Scientist: The target is stationary phase inducible protein CsiE from Enterobacteriaceae: MMPTLAPPSVLSAPQRRCQILLTLFQPGLTATTATFSELNGVDDDIASLDISETGREILRYHQLTLTTGYDGSYRVEGTVLNQRLCLFHWLRRGFRLCPSFITSHFTPALKSELKQRGIARNFYDVPIYKR

The starting binder is a nanobody, numbered sequentially along its chain: EVQLLESGGGEVQPGGSLRLSCAASGFTFSDNNMSWYRQAPGKQREWVSTIVPDGLTGYAESVKGRFTISRDNAKNTLYLQMSSLRAEDTAVYYCAKRKNPDKVSASESDKYWGQGTLVTVKP

Computed backbone of the complex, before any changes:
């Protein structure tokens, strides 16, 4: 039996889902279950659960569909408006839930790519970080 | 008392197909993620596939497009349909369920395991 100690840096389920969704909006990234297992430091079965819950939430509240391609990669499908609103929502939550993830991964290059895709023009005006 | 009993393993030629089953009891099957793992001789146990209650599935890269996980909640049974089998798929296949969904550890002691069913792909 493995002893359970108070883990000092274990991500909560809401934190893990936040990191999953923000990663799904990173342009040019092919994300699979293994991507999220490594990202969040969890077993593959936990990653699968977190991905399912993320998909259920974005469908319910943003009318976006999380789909799996033939290669096992995940994609977010839906209108540009709904993707933009979803990303704004999760950036605001992520500032509280995953501040170091946002500062590490919300770079000028990511902002430029999102603007080029027409997804995130107003994300540069979100009052969380300029980088 | 959680019990998981795998069946359906056997010998098959390359390119062949097998369907594995896992009979589950002792918990609310329809509310739980269910997974397949496998262990080849001399290797560590590796994750193969997971199915969640709402039907979303995930697969290890080595089995994508060849294996299909499914479940029948009325029969408390998990399935793995394997096709286009290759020699590297030879392993003991295990059905698994996490003991506590709040623990995220990759430890084998955090899961219930069946005894396994052997799949052998012959040249």
């Amino acid at each position: 039996m493995m002893p359970t100690l108070a883990p000092p840096s274990v991500l909560s389920a809401p934190q893990r889902r936040c990191q999953i969704l923000l990663t799904l909006f990173q342009p040019g990234l092919t994300a699979t279950t293994a991507t999220f297992s490594e990202l969040n430091g969890v077993d593959d079965d936990i990653a699968s659960l977190d991905i399912s819950e993320t998909g259920r939430e974005i469908l319910r509240y943003h009318q976006l569909t999380l789909t799996t391609g033939y290669d096992g990669s995940y994609r977010v499908e839906g209108t540009v408006l709904n993707q933009r609103l979803c990303l704004f929502h999760w950036l605001r939550r992520g500032f509280r839930l995953c501040p170091s993830f946002i500062t590490s991964h919300f770079t000028p290059a990511l902002k430029s790519e999102l603007k080029q895709r027409g997804i995130a023009r107003n994300f540069y005006d979100v009052p969380i970080y300029k980088r | 008392e959680v019990q998981l009993l795998e069946s359906g393993g056997g010998e098959v030629q390359p390119g062949g197909s097998l369907r594995l089953s896992c009979a589950a009891s002792g918990f609310t099957f329809s509310d739980n993620n269910m997974s397949w793992y496998r262990q080849a001789p001399g290797k560590q146990r590796e994750w193969v596939s997971t199915i969640v209650p709402d039907g979303l599935t995930g697969y290890a890269e080595s089995v994508k497009g060849r294996f299909t996980i499914s479940r029948d909640n009325a029969k408390n049974t998990l399935y793995l349909q394997m096709s286009s089998l290759r020699a590297e798929d030879t392993a003991v296949y295990y059905c698994a369920k996490r003991k506590n969904p709040d623990k995220v550890s990759a430890s084998e002691s955090d899961k219930y395991w069946g005894q396994g069913t052997l799949v052998t792909v012959k040249p």

Colleague: Every structure and outcome here is predicted, and none comes from a binding measurement.

Scientist: What does Val52 to Leu, in the binder's CDR2, do?

Colleague: It is predicted to destabilize the complex severely. Val52 rests against the target's helical residues Ser48 and Ser52, whereas the leucine variant has no reliable placement. Leucine's branching may fit this surface poorly. The starting sequence remains the working design.

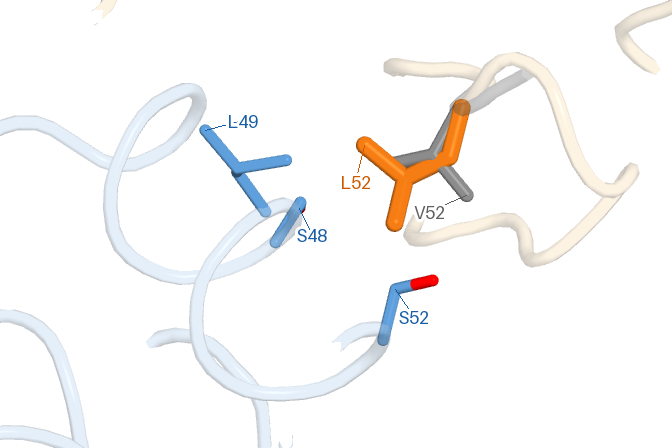
Val52 to Leu is overlaid on the earlier pose, with the old side chain gray, the new one orange, and target Ser48, Leu49 and Ser52 blue. The close-ups each come from a single predicted structure, whose polar contacts are dashed; the text counts only contacts that most of the models share.

Scientist: And Val52 to Tyr?

Colleague: That replacement is predicted to stabilize the complex, and it enters the working design. Tyrosine lies against target Leu49 and hydrogen bonds to the backbone of Asp45 and Leu49, while binder Ala106 gains a backbone hydrogen bond to target Asp43. These gains apparently outweigh the costs: binder Tyr37 and Lys111 lose their bonds to Asp43, and binder Asp54 approaches the similarly charged target Glu53.

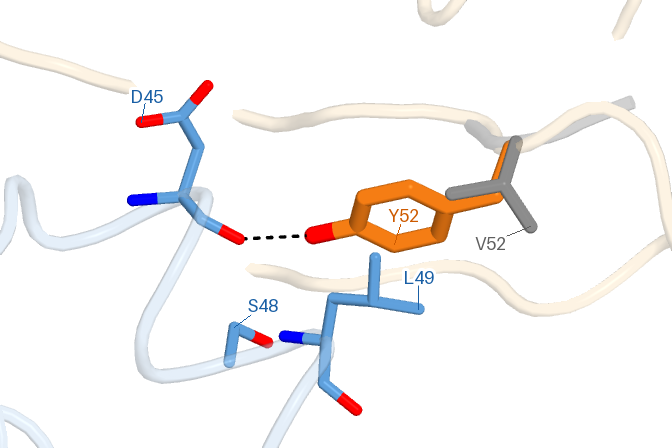
Val52 to Tyr appears in the new pose beside target Asp45, Ser48 and Leu49.

Scientist: What about Gly58 to Tyr in CDR2, with Val104 to Thr and Ala106 to Lys in CDR3?

Colleague: Together they are predicted to destabilize the complex greatly. In the working design, Gly58 grazes target Ser48, Val104 contacts target Val42 and Ile46, and both CDR3 residues bond to Asp43 through their backbones. The variant has no dependable pose. Polar threonine may suit that hydrophobic patch poorly, but its effect is not isolated.

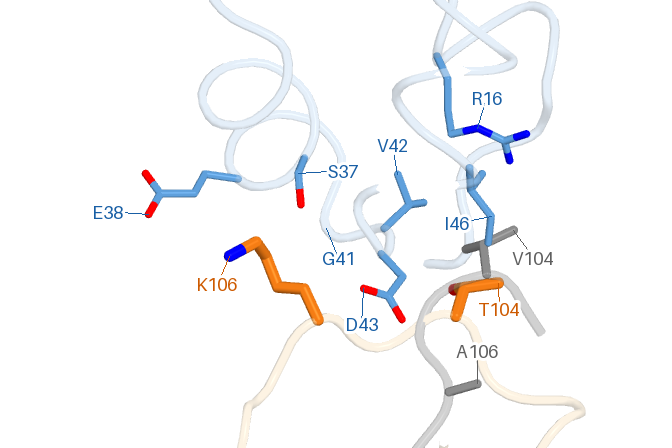
Val104 to Thr and Ala106 to Lys are shown with target Val42, Asp43 and Ile46.

Scientist: How does Lys111 to Asn, in CDR3, fare?

Colleague: Strong destabilization is predicted. Lys111 only brushes target Asp43 in this working design, so direct contacts hardly explain why the variant lacks a credible pose. Its positive charge may help at longer range near this acidic surface.

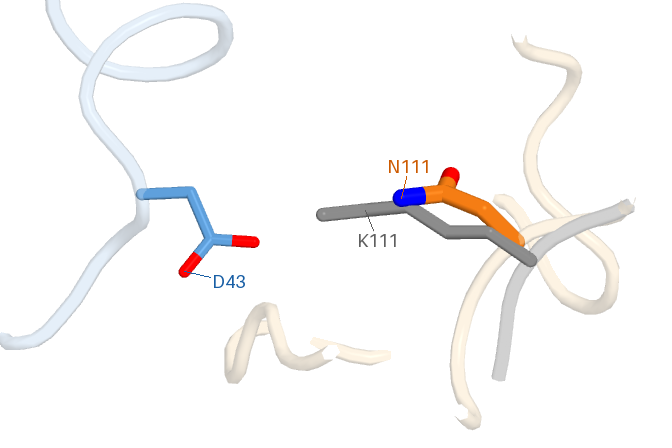
Lys111 to Asn is overlaid on the earlier pose near target Asp43.

Scientist: What happens with Ser35 to Asp in CDR1?

Colleague: The complex is predicted to be much less stable. Ser35 lightly touches target Asp45, and with aspartate there the binder's position becomes uncertain. Repulsion between neighboring carboxylates is a plausible cause.

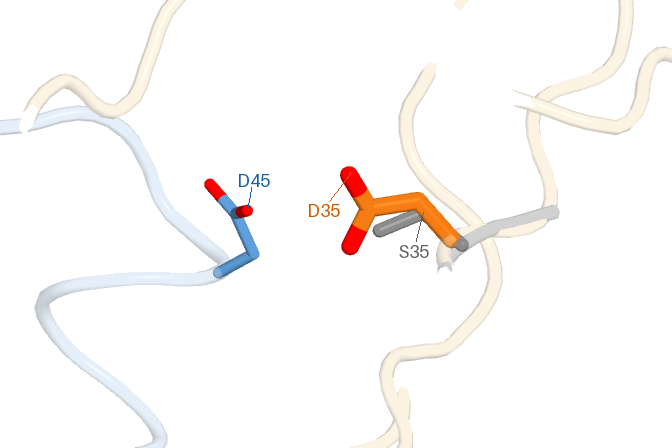
Ser35 to Asp is drawn on the earlier pose beside target Asp45.

Scientist: And Ala106 to Arg?

Colleague: This is predicted to stabilize the complex and is carried forward. Alanine offers a backbone hydrogen bond to target Asp43. Arginine lies against that residue, hydrogen bonds to target Ser37 and forms a salt bridge with Asp44, so its reach and charge probably help. Binder Tyr37 and Lys111 also regain their bonds to Asp43.

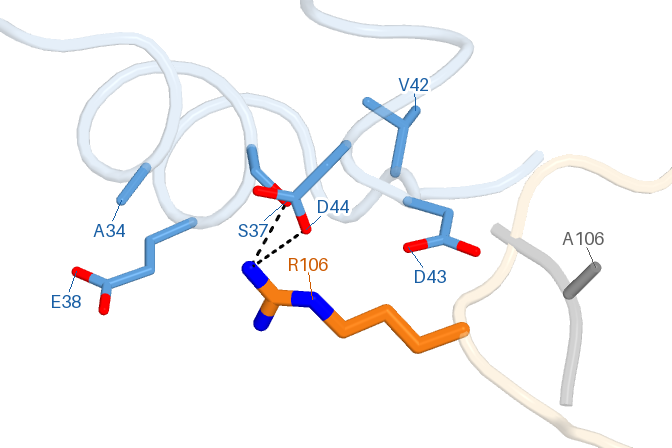
Ala106 to Arg appears in the new pose with target Ser37, Asp43 and Asp44.

Scientist: What does Gly58 to Leu do alone?

Colleague: It is predicted to destabilize the complex sharply. Glycine just reaches target Ser48, while leucine meets Leu49 in a shifted pose. Binder Tyr52 trades its hydrogen bonds to the target backbone for one to the Asp45 side chain, and binder Tyr37 loses its bond to Asp43. This suggests the original arrangement leaves little room at position 58.

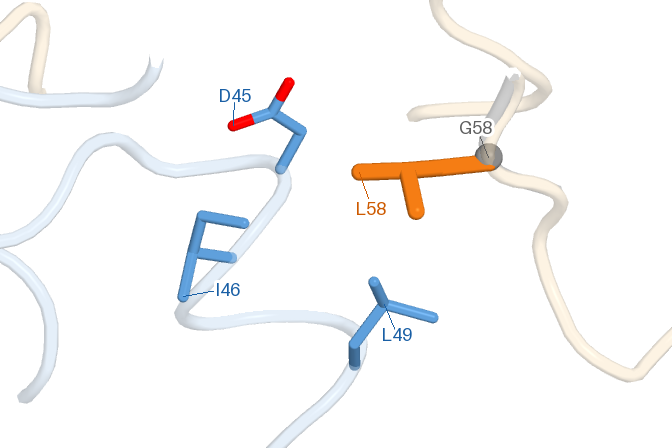
Gly58 to Leu is shown in the new pose with target Asp45, Ile46 and Leu49.

Scientist: Suppose Leu56 to Val, in CDR2, comes with Gly58 to His and Val104 to Arg?

Colleague: A large loss of stability is predicted, and no trustworthy pose emerges. Leu56 has only glancing contacts with target Leu49, Ser52 and Arg56 to lose. Crowding at 58, or a charge where Val104 meets target Val42 and Ile46, could be responsible, but the effects cannot be separated.

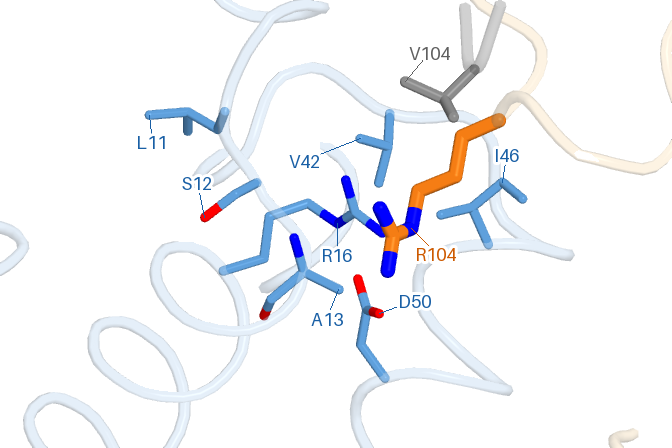
Val104 to Arg is overlaid on the earlier pose near target Arg16, Val42 and Ile46.

Scientist: What about Tyr52 to Leu?

Colleague: Leucine is again predicted to destabilize the complex heavily. It removes the ring that lies on target Leu49 and the hydroxyl available to the target backbone, and the binder cannot be placed reliably. Since valine also outperforms it, shape probably matters too.

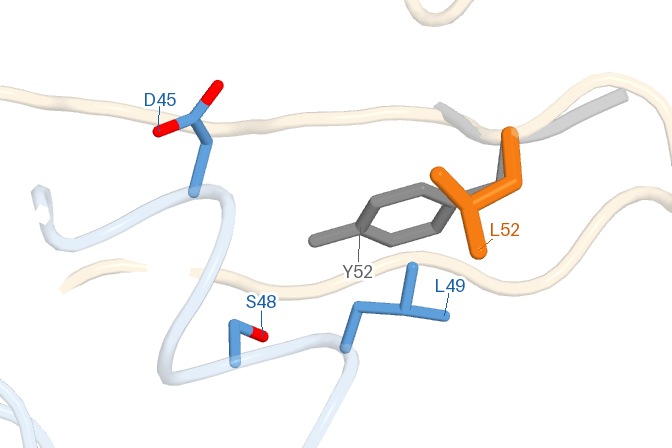
Tyr52 to Leu is drawn on the earlier pose with target Asp45, Ser48 and Leu49.

Scientist: And Ser35 to His, Tyr52 to Phe and Arg106 to Tyr together?

Colleague: That variant is predicted to destabilize the complex greatly, and its pose is uncertain. Phenylalanine lacks tyrosine's hydrogen-bonding hydroxyl, Tyr106 cannot keep the salt bridge to target Asp44, and histidine adds bulk beside target Asp45. Any of these might contribute.

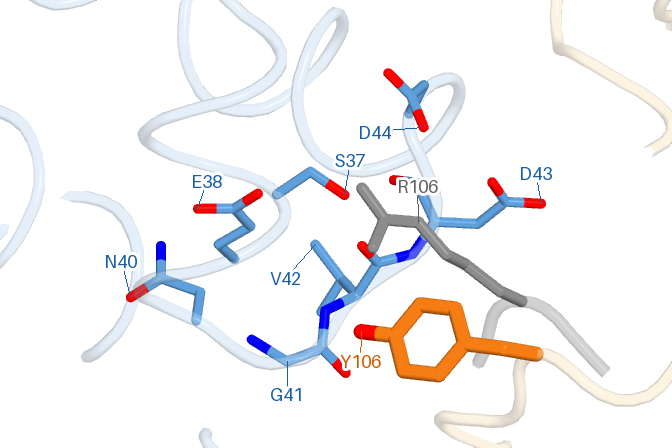
Arg106 to Tyr is overlaid on the earlier pose beside target Ser37, Asp43 and Asp44.

Scientist: How about Thr50 to Asn in CDR2, with Arg98 to Ile and Asp102 to His in CDR3?

Colleague: The prediction is a far less stable complex, with no convincing arrangement. In the working design, Thr50 contacts target Asp45, Arg98 forms salt bridges with target Asp43 and Asp45 while touching Ile46, and Asp102 makes no lasting contact. Losing those bridges is a likely cause, although no variant tests it alone.

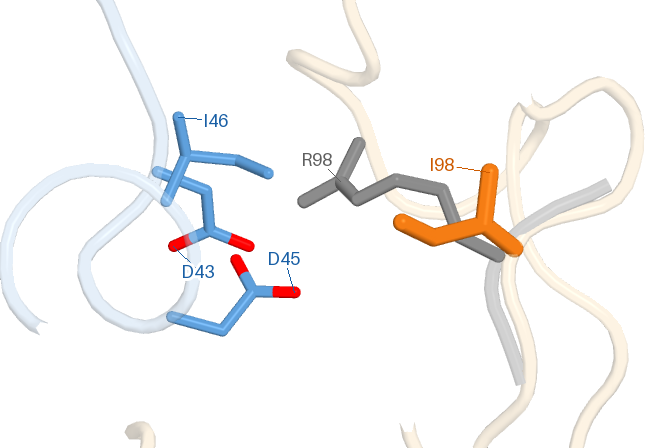
Arg98 to Ile is drawn on the earlier pose with target Asp43, Asp45 and Ile46.

Scientist: What comes of Tyr52 to Asn, Leu56 to Asn and Arg106 to Pro?

Colleague: They are predicted to destabilize the complex severely. Asn52 still touches target Leu49 but lacks tyrosine's bonds to the backbone. Pro106 sits against target Val42 and Asp43 without arginine's links to Ser37 and Asp44. Asn56 gains a hydrogen bond to target Arg56, but binder Asp54 loses its salt bridge there. The new contacts seem too little compensation.

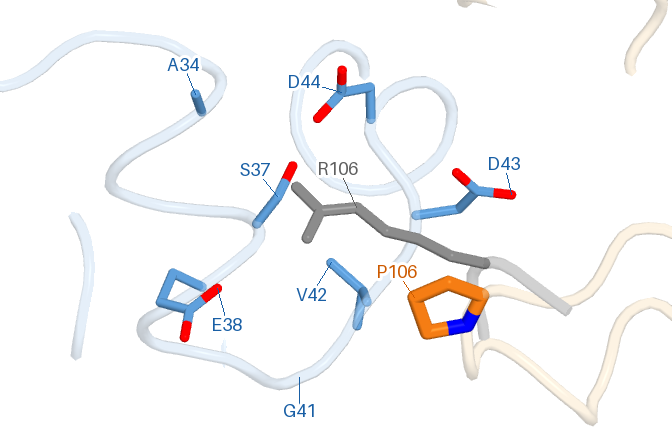
Arg106 to Pro is shown with target Ser37, Val42, Asp43 and Asp44.

Scientist: And Lys111 to Tyr?

Colleague: Predicted stability falls steeply. Tyrosine hydrogen bonds to target Asp43 and Asp45, but lysine's salt bridge to Asp43 disappears. Binder Val104 also loses its backbone bond to Asp43, and Arg106 its links to target Ser37 and Asp44. The local gains appear to come at the expense of the rest of CDR3.

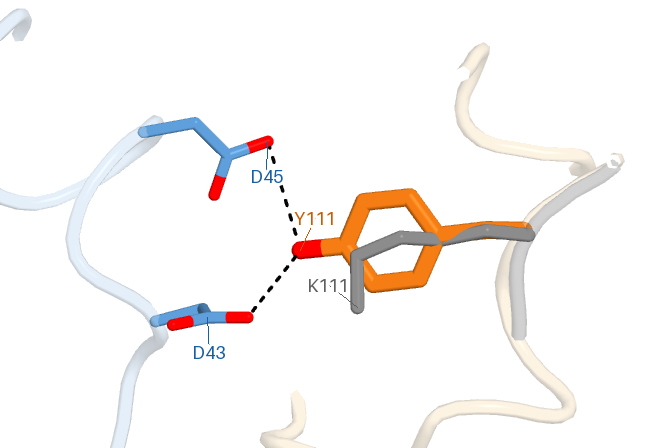
Lys111 to Tyr appears beside target Asp43 and Asp45.

Scientist: What if Tyr52 to His accompanies Arg106 to Asn and Lys111 to Asn?

Colleague: The combination is predicted to destabilize the complex strongly, leaving no reliable pose. It removes the charges that pair with target Asp43 and Asp44 and changes the ring against Leu49. Lys111 to Asn is already damaging alone in an earlier working design, so it may account for much of this.

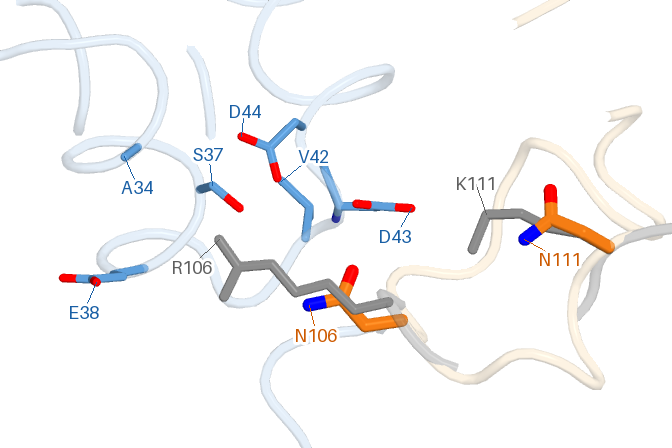
Arg106 to Asn and Lys111 to Asn are overlaid on the earlier pose near target Ser37, Asp43 and Asp44.

Scientist: What about Tyr52 to Ser, with Asp102 to His and Ser105 to Arg in CDR3?

Colleague: These are predicted to stabilize the complex, and all three join the working design. Binder Ser52 keeps contact with target Leu49, now joined by binder Asn33 and Thr50, but loses tyrosine's hydrogen bonds. His102, like the aspartate, makes no lasting contact. Ser105 skims target Asp43, and Arg105 skims both Gly41 and Asp43. Binder Tyr37 and Arg106 lose hydrogen bonds, so the contacts do not readily explain the gain. A more positive CDR3 may suit the acidic site, but no single replacement can take the credit.

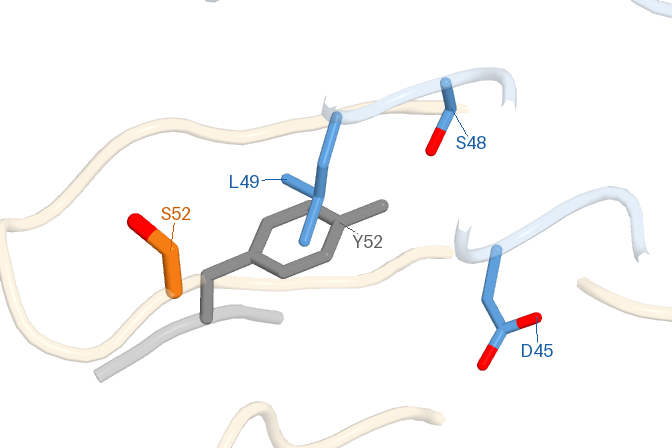
Tyr52 to Ser is shown with target Asp45, Ser48 and Leu49.

Scientist: And Arg106 to Ala?

Colleague: Returning to alanine is predicted to stabilize the complex, so it is kept. Arginine's salt bridges to target Asp43 and Asp44 give way to a backbone hydrogen bond to Asp43, and binder Lys111 loses its bridge too. However, Arg105 now lies against target Gly41 and bonds to its backbone, and framework Lys64 hydrogen bonds to target Tyr74. The preference at 106 thus depends on context, perhaps because a small residue lets a neighboring arginine settle.

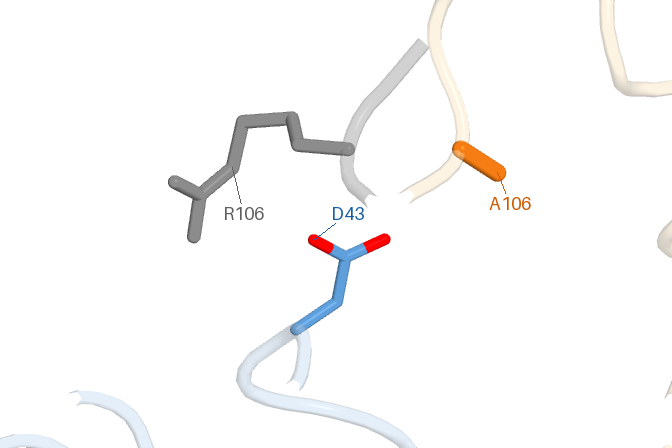
Arg106 to Ala appears in the new pose beside target Asp43.

Scientist: How does Asn33 to Ile in CDR1 fare with Asp54 to Trp and Leu56 to His in CDR2?

Colleague: That set is predicted to destabilize the complex. Ile33 touches target Leu49 as asparagine does, and His56 keeps contact with target Glu53 and Arg56 but not Ser52. Trp54 makes no persistent contact. Losing Asp54's salt bridge to Arg56 may cost more than relieving its repulsion from Glu53 gains, though the replacements are not separated.

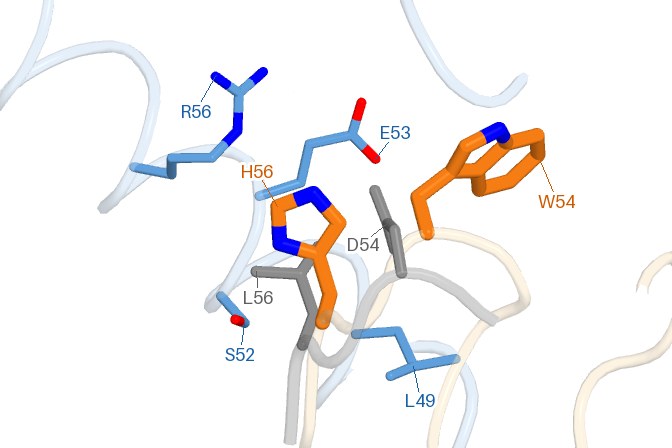
Leu56 to His and Asp54 to Trp are shown with target Leu49, Ser52, Glu53 and Arg56.

Scientist: Which design ranks best overall?

Colleague: The one that differs from the start by Val52 to Ser, Asp102 to His and Ser105 to Arg. It is predicted to form a far more stable complex, with a confidently modelled interface. Its sequence is: EVQLLESGGGEVQPGGSLRLSCAASGFTFSDNNMSWYRQAPGKQREWVSTISPDGLTGYAESVKGRFTISRDNAKNTLYLQMSSLRAEDTAVYYCAKRKNPHKVRASESDKYWGQGTLVTVKP

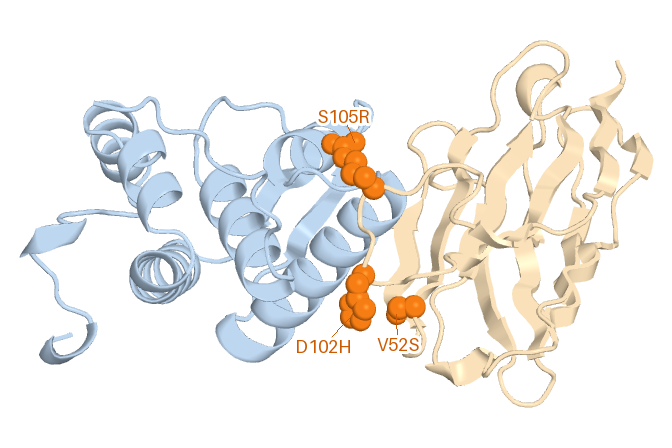
The whole final complex shows the target in pale blue, the binder in pale orange and the side chains that differ from the start as orange spheres.

Scientist: So what does this target want from a binder?

Colleague: The predictions favor a positively charged CDR3 facing the target's acidic stretch from Asp43 to Asp45. Binder Arg98 supplies salt bridges, and Lys111 seems worth keeping even though its bridge comes and goes. A compact hydrophobic Val104 covers target Val42 and Ile46, while the backbones of Val104 and Ala106 hold Asp43. In the design with Arg105, alanine is favored over arginine at 106.

Along the target helix, binder Asn33, Thr50 and Ser52 gather around Leu49, framework Trp47 provides a broad packing surface, and binder Asp54 and Leu56 meet target Arg56. Position 52 accepts tyrosine, or serine alongside His102 and Arg105, and position 58 does best as glycine.

The clearest things to avoid, judging from single replacements, are leucine at 52 or 58, aspartate at 35, and asparagine or tyrosine at 111. Replacing Arg98, Val104 or Asp54 also looks unfavorable, though those predictions come only from combined replacements.